Researcher: An arginine stands among the aromatic side chains of this site, on the chitin-binding R&R domain of Helicoverpa armigera larval cuticle protein 1.

The target sequence is EGSYQFGFETADGISRSETGDVKEALDEENKPHKVVVVRGSYSYTDKEGNPETVNYFADETGYHAEGSSIPKPA

The starting minibinder, of 89 residues, is SEVEINRRIGPIVKKYGEIAAEYMDKRDFENAARATAENVLETVRVFEVYDQPVIASLTLDRDGVIVDYRITPILRKDGSHEFTVERLN

Modelled complex:
Amino acid sequence: EGSYQFGFETADGISRSETGDVKEALDEENKPHKVVVVRGSYSYTDKEGNPETVNYFADETGYHAEGSSIPKPA
Amino acid sequence: SEVEINRRIGPIVKKYGEIAAEYMDKRDFENAARATAENVLETVRVFEVYDQPVIASLTLDRDGVIVDYRITPILRKDGSHEFTVERLN
Repeated sequence: EGSYQFGFETADGISRSETGDVKEALDEENKPHKVVVVRGSYSYTDKEGNPETVNYFADETGYHAEGSSIPKPA
Repeated sequence: SEVEINRRIGPIVKKYGEIAAEYMDKRDFENAARATAENVLETVRVFEVYDQPVIASLTLDRDGVIVDYRITPILRKDGSHEFTVERLN
């Protein structure tokens, strides 16, 4: 089961880290298929000097992010 | 803006995460590492990191293979920025 992880950061507070792998799941017909699952976060300092962090994941339903700067769904 | 950053980061995550994870599933570590370096490069473009090199540290197959990339901004004569991507190990 293979996975990757990476990270970086800058001197002025930009950073990102992430892990991803392939998982096996069953579809609606109970057949196996492979699904990529990615999760991680990124951080930065906004124009006003405020630190911001966003946590995210991505799977077959799409990309999903949470953080104080991310609008909540209706 | 913060909304614009997330709008640009999401597709990068989806695209390059799928590429890297699929290569890791095939145990193609070299191409997984390249896809991940591209992921970092595109992130650097979103944040417009033009004033410093960025070191990305990758771990492939949990504790198996460690790859480091240096991404270095280059200012072109026309005022645009380009980046070099260099594997360090």

Modeller: Every structure and binding outcome here comes from computation, not measurement. Each variant is compared with the template, the best design so far.

Researcher: Do glutamate 2 to leucine and alanine 20 to valine undermine the starting binder?

Modeller: No, predicted binding keeps pace, and the template stays. In the binder's first helix, Leu2 removes a negative charge near target Asp46 and Glu52 and reaches target Val54 and Ile70. Binder Val20 meets target Tyr4, as alanine does. The added hydrophobic surface brings no evident benefit.

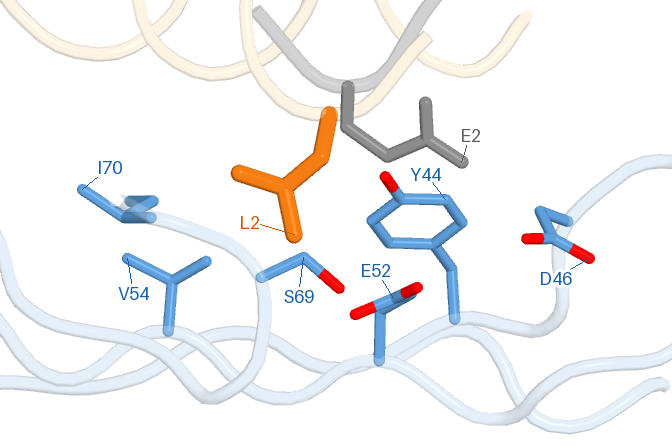
Glutamate 2 to leucine, with the old side chain gray, the new one orange, and target residues, including Glu52, Val54 and Ile70, blue. These views use one predicted model apiece and draw its polar contacts as dashes; the text goes by what most predictions agree on, which may be fewer bonds.

Researcher: What does glycine 10 to lysine do to affinity?

Modeller: It raises predicted affinity, and this becomes the template. Glycine in the first helix only grazes target Tyr63, whereas lysine lies against it. Its long hydrocarbon stem plausibly covers part of the ring.

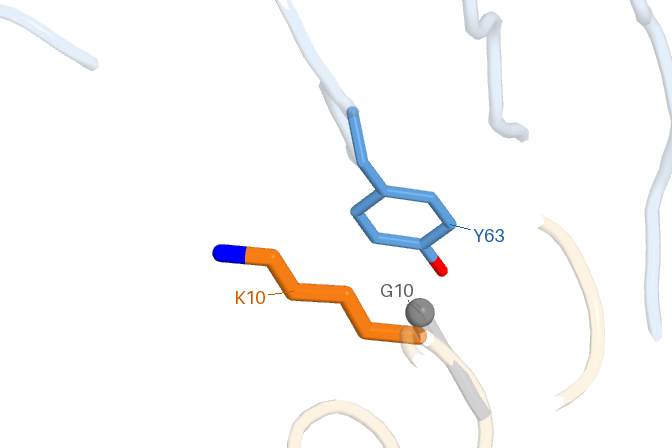
Glycine 10 to lysine, beside target Tyr63.

Researcher: Is it true that aspartate 61 to valine leaves binding unaffected?

Modeller: Yes, essentially, in the prediction, so the template stays. This binder strand position pairs with target Ser3 through backbone hydrogen bonding, which either residue can supply.

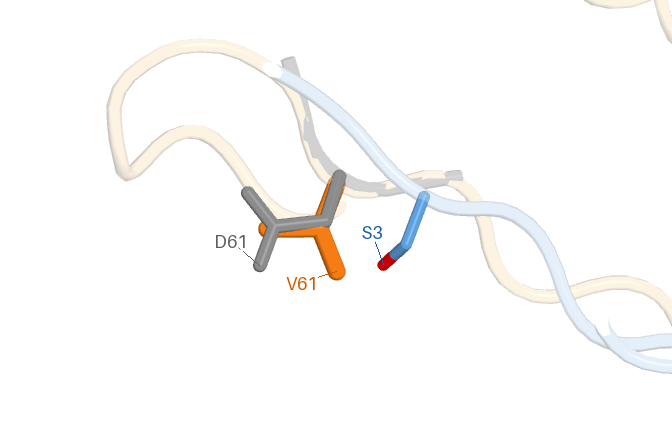
Aspartate 61 to valine, beside target Ser3.

Researcher: If the only differences are glutamate 2 to proline, alanine 20 to isoleucine, valine 40 to isoleucine and aspartate 61 to valine, does binding remain the same?

Modeller: No, predicted binding increases slightly, and all four carry forward. Binder Pro2 gives up hydrogen bonds to target Ser69 but removes the like charge near target Glu52. Binder Ile20 stays against target Tyr4, while Ile40, in the binder's second helix, touches target Phe6 as well as Phe8. Fuller aromatic coverage may help, though no single edit can take the credit.

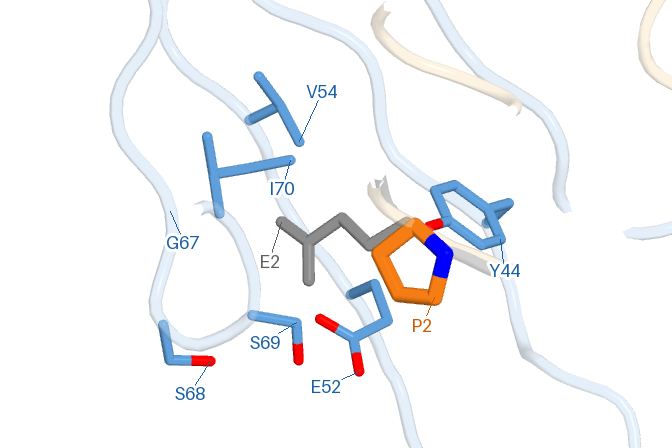
Glutamate 2 to proline, near target Glu52, Val54, Ser69 and Ile70.

Researcher: How would you describe the impact of isoleucine 9 to leucine with valine 61 to threonine?

Modeller: Negligible, by the prediction, and neither is kept. Leu9 in the binder's first helix still rests on target Tyr42, and binder Thr61 preserves the backbone pairing with target Ser3.

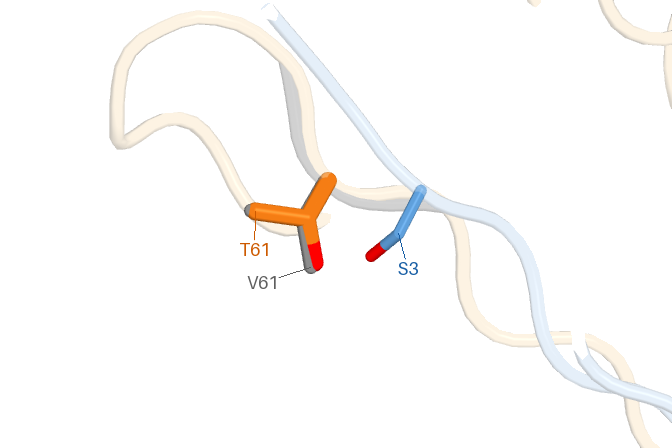
Valine 61 to threonine, beside target Ser3.

Researcher: Do asparagine 6 to alanine, glycine 17 to alanine, aspartate 25 to glutamate and glutamine 52 to threonine undermine the template?

Modeller: No, modelled binding keeps pace, and the template stands. Binder Ala6 loses the hydrogen bond to target Tyr63, Glu25 the salt bridge to target Lys34, and loop residue Thr52 the hydrogen bonds to target Ala11 and Asp12. Binder Ala17, like glycine, hardly reaches the target. These polar links seem dispensable, perhaps because water can replace them.

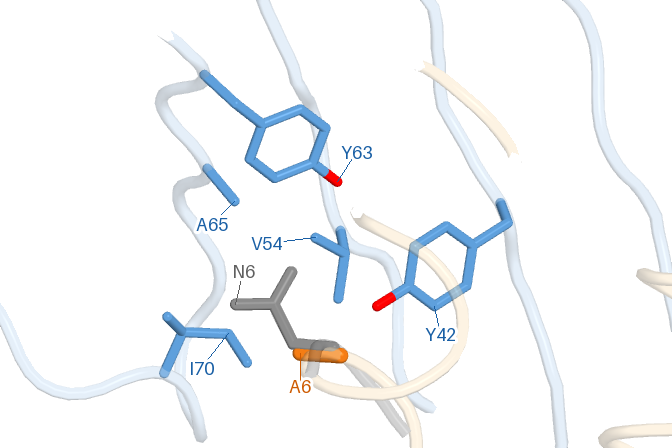
Asparagine 6 to alanine, near target Tyr42, Tyr63 and Ile70.

Researcher: What does isoleucine 19 to lysine do to affinity?

Modeller: It leaves computed affinity alone and is not kept. Neither side chain at this first-helix position makes lasting contact with the target.

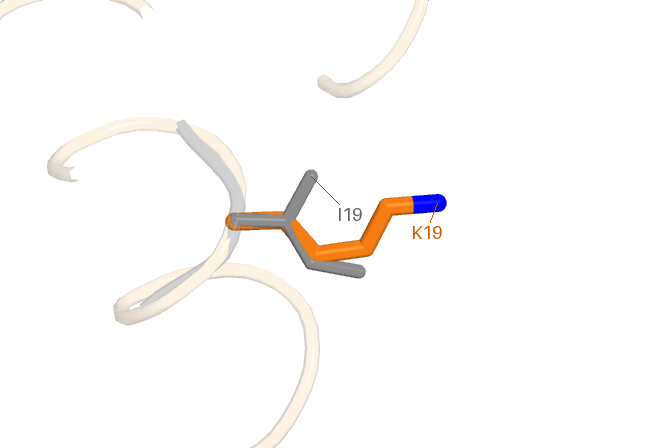
Isoleucine 19 to lysine, with no target residue close enough to draw.

Researcher: Is it true that serine 57 to asparagine makes no difference to binding?

Modeller: Yes, essentially none is predicted, so serine stays. Both residues join the binder's strand to target Gly7 through the backbone.

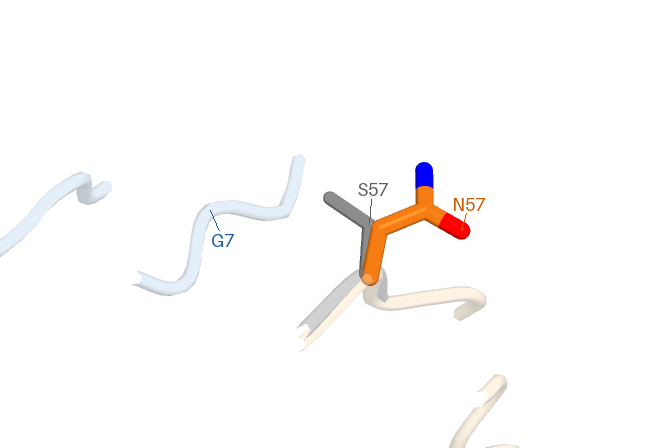
Serine 57 to asparagine, beside target Gly7.

Researcher: With just lysine 10 to glycine and methionine 24 to isoleucine, does binding remain the same?

Modeller: No, it is predicted to increase, and this becomes the template. Ile24 in the binder's first helix keeps contact with target Gly2 and Tyr4 but leaves Ser3. Binder Gly10 largely releases target Tyr63, while binder Val13 gains target Val38 and binder Lys14 shifts from target Tyr63 to Gly62.

Since lysine beats glycine in the earlier setting, a better fit of the branched isoleucine is a tempting explanation. The edits come together, however, and the contacts do not settle it.

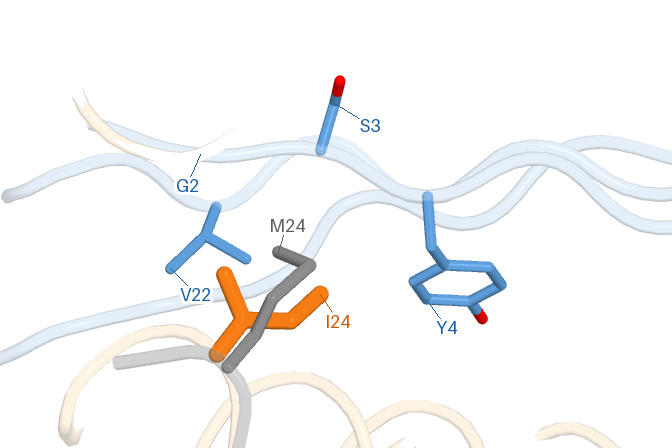
Methionine 24 to isoleucine, near target Gly2, Ser3, Tyr4 and Val22.

Researcher: What is the impact of asparagine 6 to proline, glutamate 22 to aspartate, aspartate 25 to methionine and serine 57 to asparagine?

Modeller: It is expected to be negligible, and none carries forward. Binder Pro6 loses the hydrogen bond to target Tyr63. Binder Met25 moves from target Lys34 to Val22, while binder Asp22 forms a new salt bridge with that lysine. Binder Asn57 retains the strand pairing. These exchanges may cancel, or each may matter little.

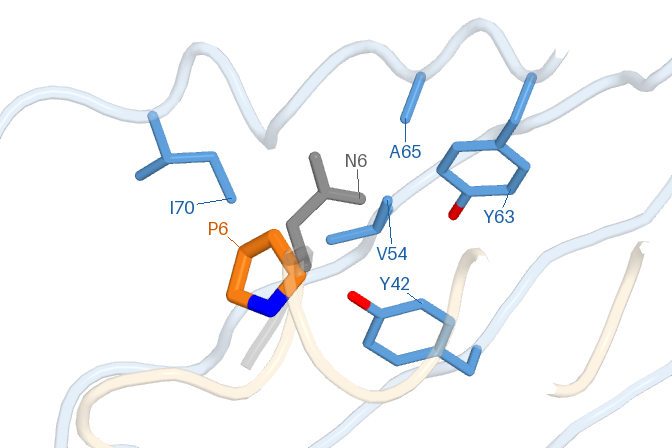
Asparagine 6 to proline, near target Tyr42, Tyr63 and Ile70.

Researcher: Do valine 13 to aspartate, lysine 14 to threonine, glycine 17 to tryptophan and serine 57 to tryptophan undermine the template?

Modeller: Yes, predicted binding is far worse, and the template stays. Binder Asp13 abandons valine's contacts with target Val38, Tyr56 and Tyr63, forming a salt bridge with target Arg16 but approaching the negative target Glu18. Binder Thr14 loses target Gly62. Binder Trp17 presses against target Glu18, Val38, Ala58 and Tyr63, hydrogen bonding to the glutamate, and binder Trp57 adds contact with target Gly7 and Phe8.

Placing a charge in a hydrophobic patch may be costly, and tryptophan may crowd the helix, but neither cause is isolated.

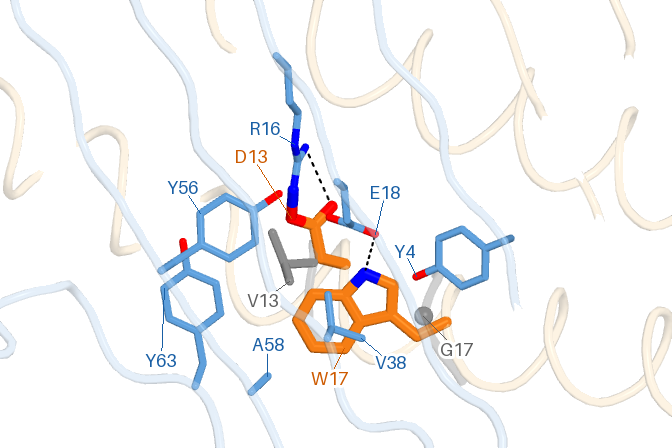
Glycine 17 to tryptophan and valine 13 to aspartate, near target Arg16, Glu18, Val38, Tyr56 and Tyr63.

Researcher: What does aspartate 25 to methionine do by itself?

Modeller: It leaves predicted affinity alone and is not kept. This first-helix position trades target Lys34 for Val22, suggesting that a charged or a hydrophobic partner serves about equally.

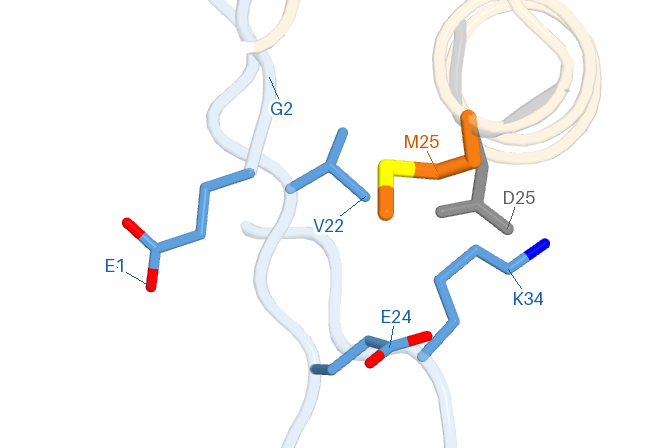
Aspartate 25 to methionine, near target Val22 and Lys34.

Researcher: Is it true that valine 13 to isoleucine leaves binding unaffected?

Modeller: Yes, modelled binding is essentially unchanged, so valine stays. Binder Ile13 still nestles against target Tyr56 and Tyr63, though no longer Val38. The patch appears to accept either branched hydrophobic residue.

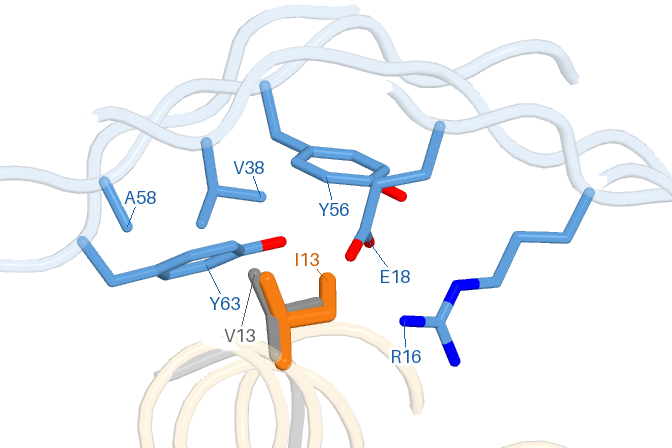
Valine 13 to isoleucine, near target Val38, Tyr56 and Tyr63.

Researcher: If asparagine 6 to alanine is the only difference, does binding remain the same?

Modeller: Yes, it is predicted to, and the template stands. Alanine loses the hydrogen bond to target Tyr63 and only brushes that residue and target Ile70, so asparagine's contacts apparently contribute little.

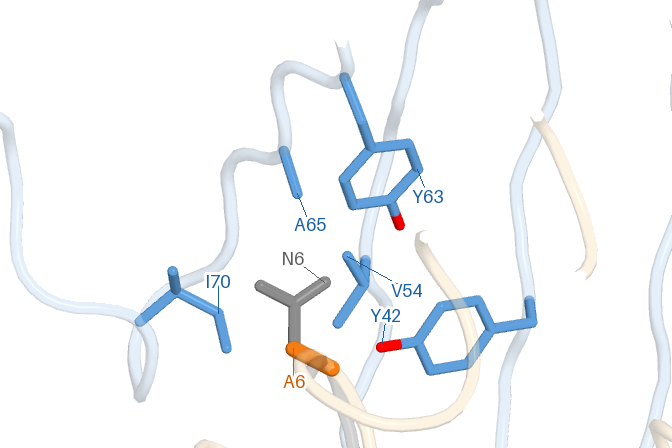
Asparagine 6 to alanine, beside target Tyr42, Tyr63 and Ile70.

Researcher: Which design is best overall?

Modeller: The current template, with a confidently modelled interface and far better predicted binding than the start. It carries glutamate 2 to proline, alanine 20 to isoleucine, methionine 24 to isoleucine, valine 40 to isoleucine and aspartate 61 to valine. Binder position 10 is glycine again.

Its sequence is SPVEINRRIGPIVKKYGEIIAEYIDKRDFENAARATAENILETVRVFEVYDQPVIASLTLVRDGVIVDYRITPILRKDGSHEFTVERLN

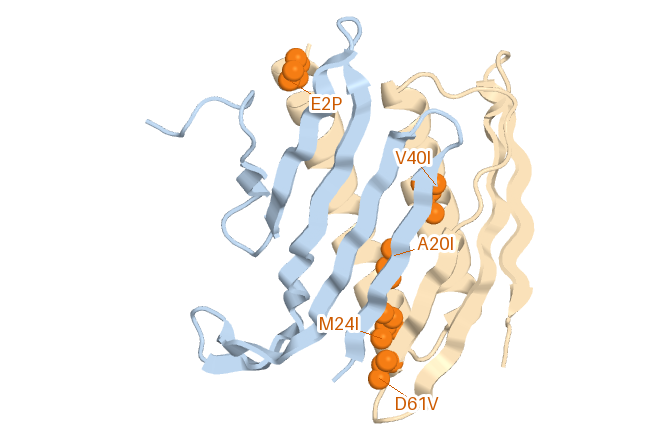
The final complex, with the target pale blue, the binder pale orange, and side chains that differ from the start as orange spheres.

Researcher: What does this target want from a binder?

Modeller: The predictions favor hydrophobic side chains over its aromatic strands: valine or isoleucine at binder position 13 against target Tyr56 and Tyr63, and isoleucine or leucine at 9 against target Tyr42. Binder Ile20 and Ile24 cover target Tyr4, and binder Ile40 covers target Phe6 and Phe8, though their support comes from combined edits.

Binder positions 57, 59 and 61 pair backbones with target Gly7, Gln5 and Ser3, with latitude in the side chains at 57 and 61. Binder Asn39 and Thr43 hydrogen bond to target Arg16, and binder Phe47 meets target Ile14, Tyr42 and Tyr44, but no variant tests them.

The polar contacts at binder positions 6, 25 and 52 look optional. What the predictions disfavor is the combination of a charge at 13, threonine at 14 and bulky rings at 17 and 57, despite the new contacts it makes.